# Side-chain replacements in a nanobody designed against a DUF551 protein

## The starting interface

The starting design is a 124-residue nanobody (VHH) modelled against a DUF551 domain-containing protein from Enterobacterales, which it meets with all three CDR loops and part of its framework. All structures and binding outcomes described here come from computation, with no experimental measurement behind them.

Target sequence, possibly one domain of the protein: MNWIKTSKKMPPFGQAVLVVYGQHIQKITYEIIHCDNTNELRWFPHNNSDHDSADLETFDYWMPLSALPQPPEE

Starting nanobody: QVQLQQSGGGLVQAGGSLRLSCAASGRSFSLIYTGWFRQAPGKEREFVGGIDWGGGSTTYADSVRGRFTISRDDAKATVYLQMNSLKPEDTAVYYCATVVVGGSGRPEDLEVIWGQGTQVTVSS

Predicted starting complex, target first:
Amino acid sequence: MNWIKTSKKMPPFGQAVLVVYGQHIQKITYEIIHCDNTNELRWFPHNNSDHDSADLETFDYWMPLSALPQPPEE
Amino acid sequence: QVQLQQSGGGLVQAGGSLRLSCAASGRSFSLIYTGWFRQAPGKEREFVGGIDWGGGSTTYADSVRGRFTISRDDAKATVYLQMNSLKPEDTAVYYCATVVVGGSGRPEDLEVIWGQGTQVTVSS
Repeated sequence: MNWIKTSKKMPPFGQAVLVVYGQHIQKITYEIIHCDNTNELRWFPHNNSDHDSADLETFDYWMPLSALPQPPEE
Repeated sequence: QVQLQQSGGGLVQAGGSLRLSCAASGRSFSLIYTGWFRQAPGKEREFVGGIDWGGGSTTYADSVRGRFTISRDDAKATVYLQMNSLKPEDTAVYYCATVVVGGSGRPEDLEVIWGQGTQVTVSS
């Protein structure tokens, strides 16, 4: 299972991913969005308007949701 | 250890509906995310959709958006895939996969557990 370091590679904008904060996996998925009014990139909770956005530096690692490790072969 | 038991599935006519279930059992871990995947004969497994266990936010592949709905029952540790307006192209073996983490919550304690698979066949 390979976590991707955000400083090395960012997820595609608008793609929901798993993230790590303070060495803990977060149970809320996030996406990166470019904020036109401030010209900055921020983390937003995916499809969850009740939670605050976070600075880009907040999550050190992320993992894509569409590419989980495959099951053992039959 | 955590195990996933899938249920539901079967044969249905095009335009019909089915609901699949994916129930987690065994030793308690923190549930993080559950994804649904499918694989048709001779094809690579593809992502269908998923739900996080924190906020309950869902993501869907374009091919199923608007037709499939994912929900969860926290008390039963179960995720559901409601499939409506089924097409013959939806015929596949459907798998759920659940991301769990040990009590520490640390990334190195992450595990991905797969269900056994459930056949869905949509006839025209």

Numbering runs sequentially along each chain and follows no antibody scheme.

In CDR3, V99, V101, P107, L110 and V112 cover a largely hydrophobic target surface that includes M1, W3, L18, V20, I25 and L68, while the backbones of S104 and G105 hydrogen-bond to target H24 and I25. CDR2 is more polar, with hydrogen bonds to target K27, T29, H46 and N47. In CDR1, I32 rests against target L18, I25 and K27, and Y33 against target L65. Framework residues F37, R45, F47 and W114 line the target stretch from S66 to P71.

Each variant is built on, and compared with, the best design so far, called the reference.

## The edges of CDR1 and CDR3

Replacing L with Y at binder position 31 is predicted to be tolerated, and the reference stands. The CDR1 leucine only grazes target K27, and the larger tyrosine does no more.

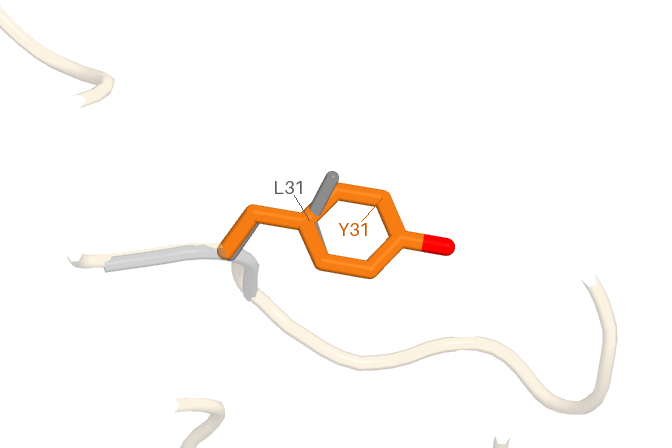
L to Y at position 31, with the old side chain gray and the new one orange; target residues, blue in the close-ups, are too distant to be drawn here. These views use one predicted model apiece and draw its polar contacts as dashes; the text follows the consensus of the predictions, so the two can differ.

G to L at position 105 leaves predicted binding about the same and is not retained. This CDR3 residue keeps its main-chain hydrogen bond to target I25, and the new side chain lies against target H24. Binder D52 also gains contact with target I28, but these additions bring no evident advantage.

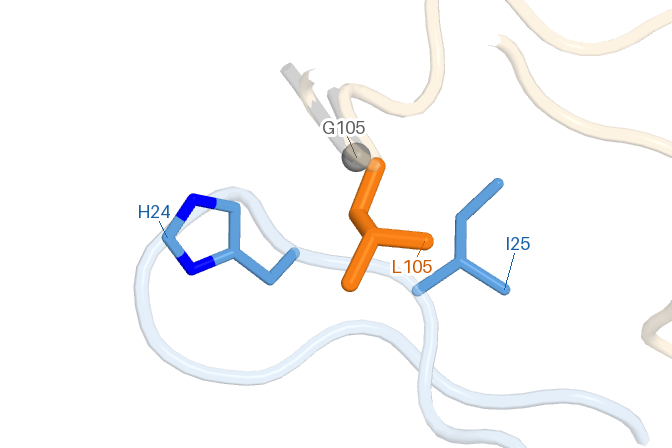
G to L at position 105, with target H24 and I25.

With R to I at position 106, the nanobody is about as likely to bind, by the model, so arginine stays. Arginine makes only marginal contact with target Q23 and I25, and isoleucine merely skims those residues and H24. Neither charge nor hydrophobicity seems to count for much at so loosely engaged a position.

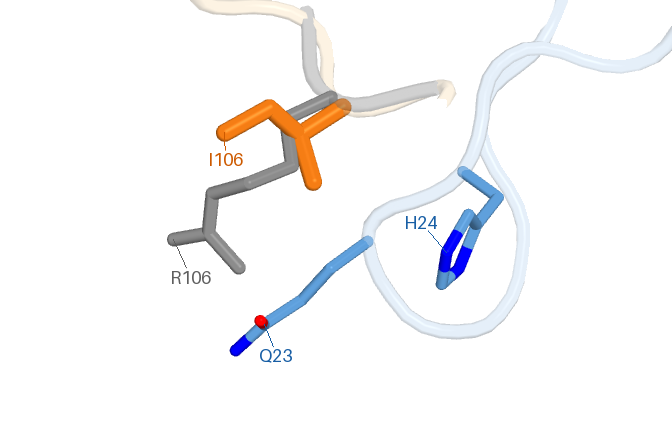
R to I at position 106, with target Q23 and H24.

L to F at position 31 is predicted to be neutral and is set aside. Like leucine and tyrosine, phenylalanine scarcely reaches target K27, which suggests that this position lies outside the working interface.

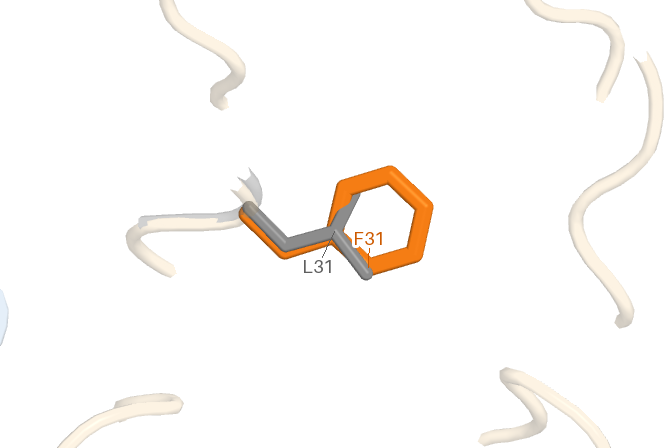
L to F at position 31, with no target residue near enough to be drawn.

## CDR2 beside target I28 and H46

G to L at position 55 is predicted to boost binding, and this variant becomes the reference. Glycine has only glancing contact with target K27, I28 and N48, whereas leucine settles against I28, N48 and H51. The likely benefit is that a nonpolar side chain now covers the target isoleucine and reaches across to a neighbouring loop.

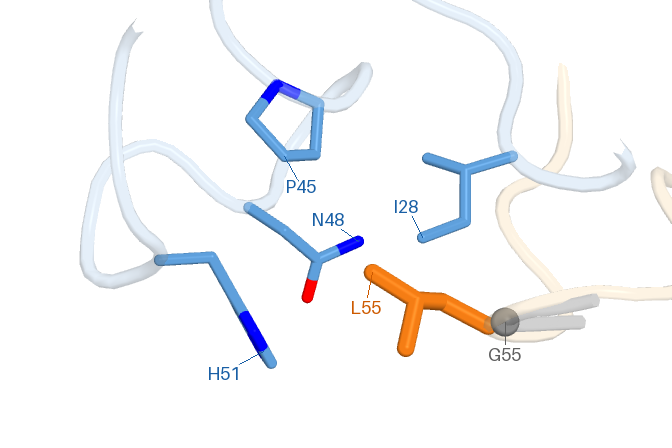
G to L at position 55, with target I28, P45, N48 and H51.

The model tolerates S to A at position 57, with no gain that would change the reference. Serine hydrogen-bonds to target N48 and the backbone of H46. Alanine loses those bonds but still rests on H46. Polar groups can also bond to water, which may explain why these interactions have little net value.

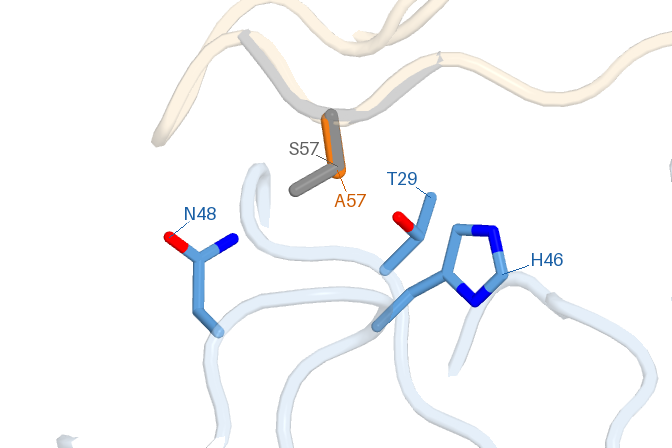
S to A at position 57, with target T29, H46 and N48.

## CDR3 beside target I25 and the N terminus

G to S at position 105 makes no appreciable difference to predicted binding, and glycine is kept. Serine adds a hydrogen bond to target H24 while preserving the backbone pairing with I25. As with leucine here, an extra contact with that histidine appears to be worth little.

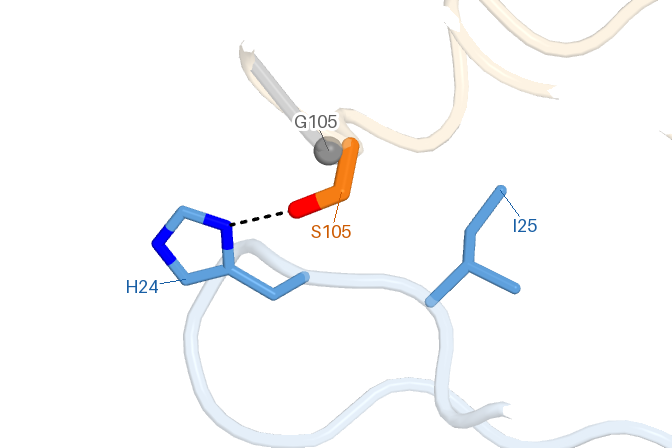
G to S at position 105, with target H24 and I25.

L to V at position 110 is predicted to be advantageous and joins L55 in the reference. Leucine touches target M1, W3 and I25, and the shorter valine keeps M1 and I25 but gives up W3. Elsewhere, binder Y33 gains target L18 and L68, while binder P107 loses target I25. The local contacts alone do not explain the improvement. One possibility is that the smaller residue lets the nanobody settle with Y33 closer to the target's leucines.

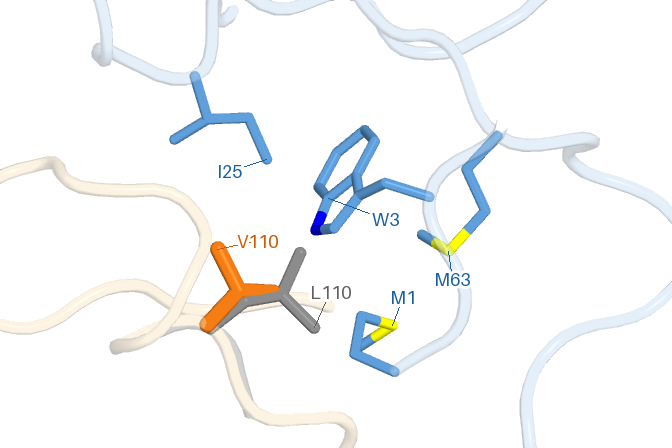
L to V at position 110, with target M1, W3, I25 and M63.

## The tip of CDR2

L to F at position 55 is predicted to be tolerated, without displacing leucine. In the current reference, leucine contacts target I28 and N48, and the ring extends this to P45 and H51. The site evidently has room for an aromatic group, although the wider coverage adds no clear benefit.

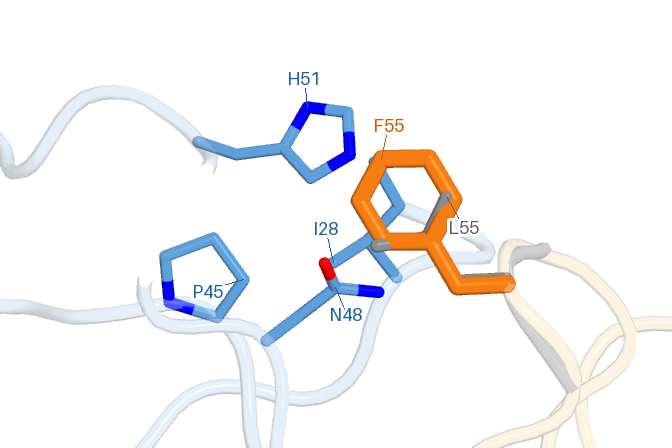
L to F at position 55, with target I28, P45, N48 and H51.

L to V at position 55 is predicted to diminish binding, so leucine remains. Valine touches the same target residues, I28 and N48, but binder Y33 loses its contact with target L68. Since leucine outperforms both glycine and valine, and phenylalanine matches it, the position probably needs reach that a short, β-branched side chain cannot supply.

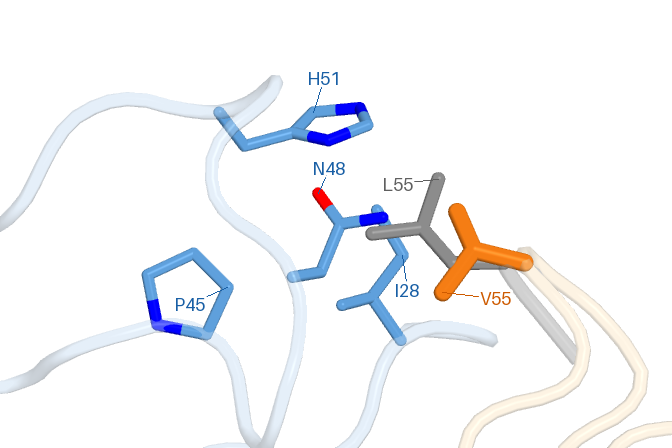
L to V at position 55, with target I28, P45, N48 and H51.

## CDR3 along target Q23 and H24

Predicted binding holds steady with S to D at position 104, and the replacement is not carried forward. Both residues hydrogen-bond to target H24 through the binder's main chain, and the added negative charge finds no new partner.

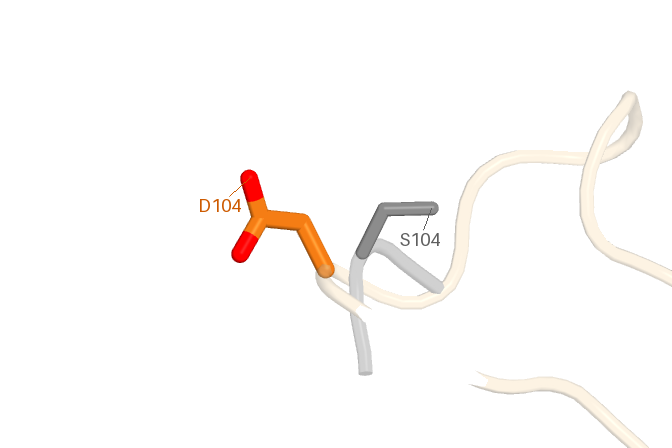
S to D at position 104, with no target residue near enough to be drawn.

S to G at position 104 is also neutral in the model, leaving serine in place. The backbone bond to target H24 survives removal of the side chain, which supports the view that this position contributes through its main chain.

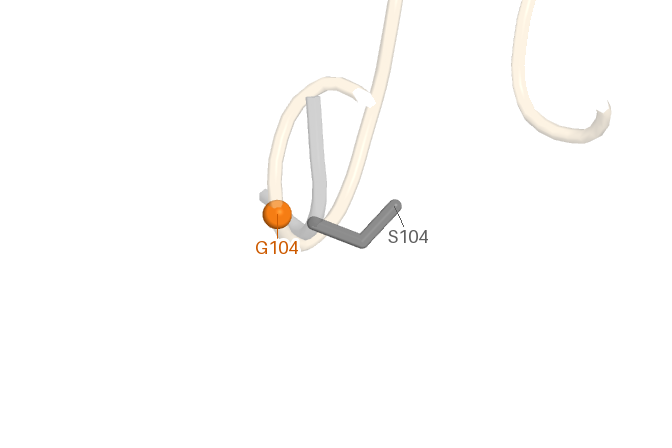
S to G at position 104, with no target residue close enough to appear.

P to L at position 107 makes the nanobody more likely to bind, by the model, and enters the reference alongside L55 and V110. Proline lies against target W3, V20 and Q23. Leucine retains the hydrophobic contacts with W3 and V20 and forms a backbone-to-backbone hydrogen bond with Q23. Binder T59 also gains contact with target L65, and binder R106 with target H24, while binder V99 loses target L18. Proline has no amide hydrogen and restricts the backbone, so its removal plausibly lets the loop pair with the target chain while leucine maintains the nonpolar cover.

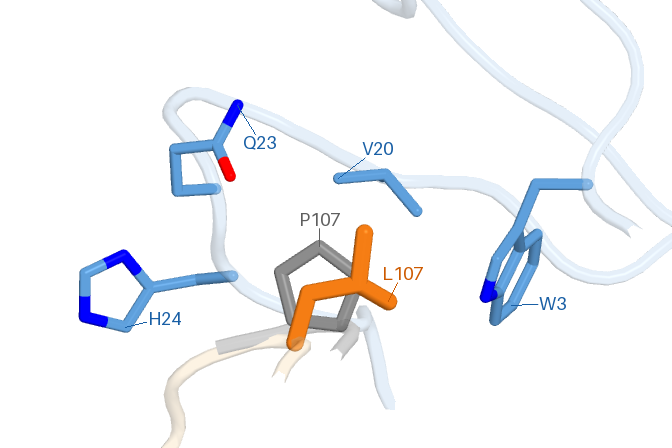
P to L at position 107, with target W3, V20, Q23 and H24.

On this background, G to S at position 105 is again predicted to be tolerated and is not adopted. Glycine now only brushes target Q23, H24 and I25. Serine restores the backbone bond to I25 and hydrogen-bonds to H24, but binder R106 loses its contact with that histidine. These changes may offset one another, or each may be minor.

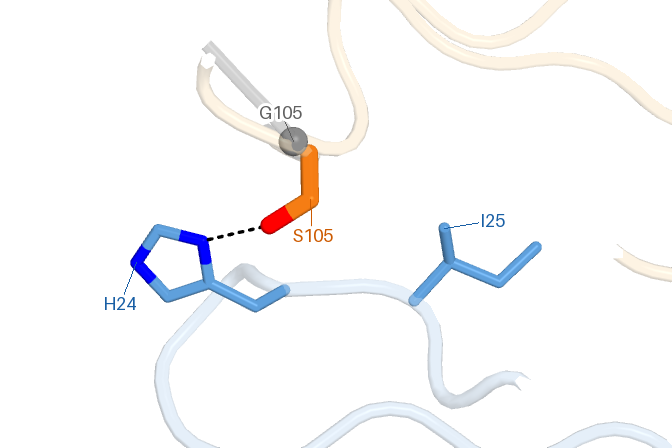
G to S at position 105, with target H24 and I25.

## CDR2 between target H46 and L65

T to K at position 59 is predicted to be damaging, and threonine is retained. Threonine hydrogen-bonds to target H46 and sits against L65, whereas lysine hardly engages either. Binder V110 also loses target M1. A new hydrogen bond from binder Y33 to the backbone of target L65, and a contact between binder L107 and target Y61, do not compensate. Threonine's compact pairing of hydroxyl and methyl groups probably suits a site between histidine and leucine better than a long, charged chain.

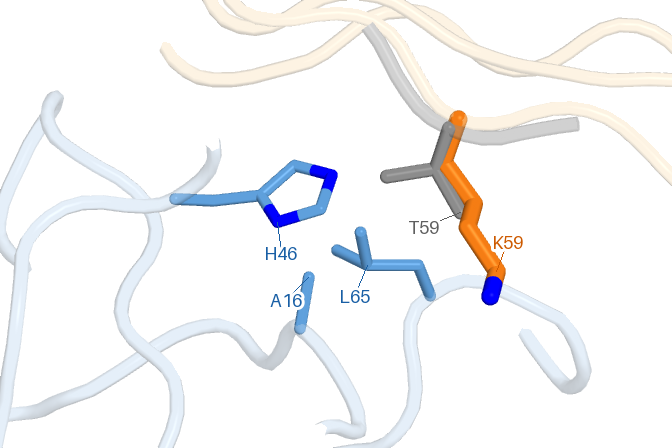
T to K at position 59, with target A16, H46 and L65.

S to A at position 57, made on the current reference, has little effect on predicted binding, and serine stays. Alanine gives up the hydrogen bond to the backbone of target H46 but remains in contact with that residue, so the hydroxyl again appears dispensable.

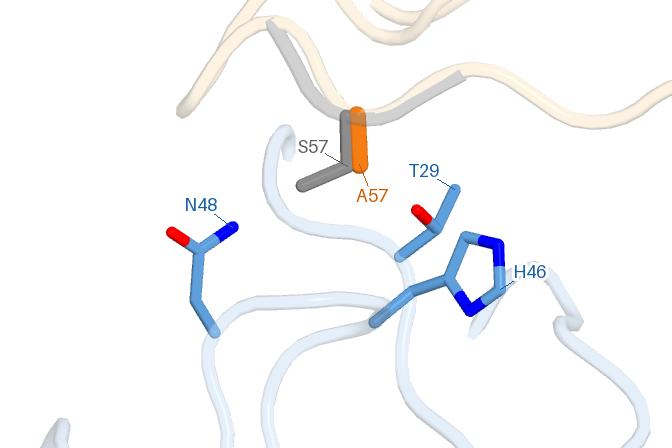
S to A at position 57, with target T29, H46 and N48.

## The whole interface

The best design carries G to L at position 55, L to V at position 110 and P to L at position 107. By the model, it is far more likely to bind than the starting nanobody, and its interface is predicted with confidence.

Final nanobody: QVQLQQSGGGLVQAGGSLRLSCAASGRSFSLIYTGWFRQAPGKEREFVGGIDWGLGSTTYADSVRGRFTISRDDAKATVYLQMNSLKPEDTAVYYCATVVVGGSGRLEDVEVIWGQGTQVTVSS

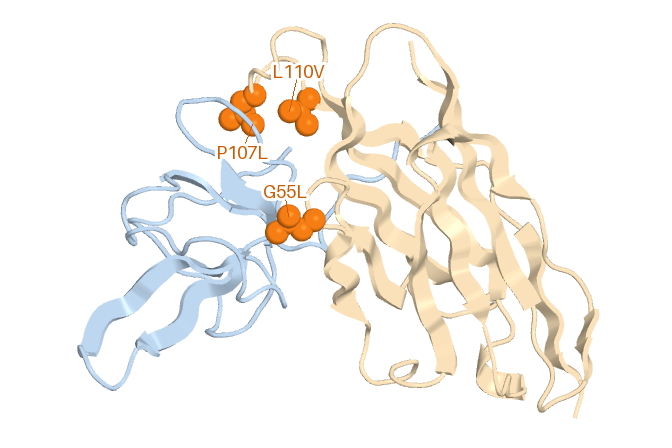
The final complex, with the target pale blue, the binder pale orange and the side chains that differ from the start shown as orange spheres.

The predictions favor a binder that covers this target's hydrophobic surface and hydrogen-bonds to the backbone of its loops. Binder Y33, F37, F47, V99, V112 and W114 supply aromatic and aliphatic contacts along target L65 to P71, while D52, G54 and T58 bond to target T29, K27 and H46, respectively. None of these positions is varied, so their importance is inferred from the modelled structure alone.

Among the binder positions tested, 55 favors a hydrophobic side chain with the reach of leucine or phenylalanine, facing target I28 and N48. Position 107 favors leucine over proline, combining cover of target W3 and V20 with a backbone able to bond to Q23. Position 110 favors the smaller valine over leucine beside target M1 and I25, and position 59 favors keeping threonine between target H46 and L65.

The predictions argue against glycine or valine at 55, proline at 107 and lysine at 59. The replacements tried at 31, 57, 104, 105 and 106 change little, even when they add or remove a hydrogen bond, so an extra contact is not in itself a reason to expect stronger binding.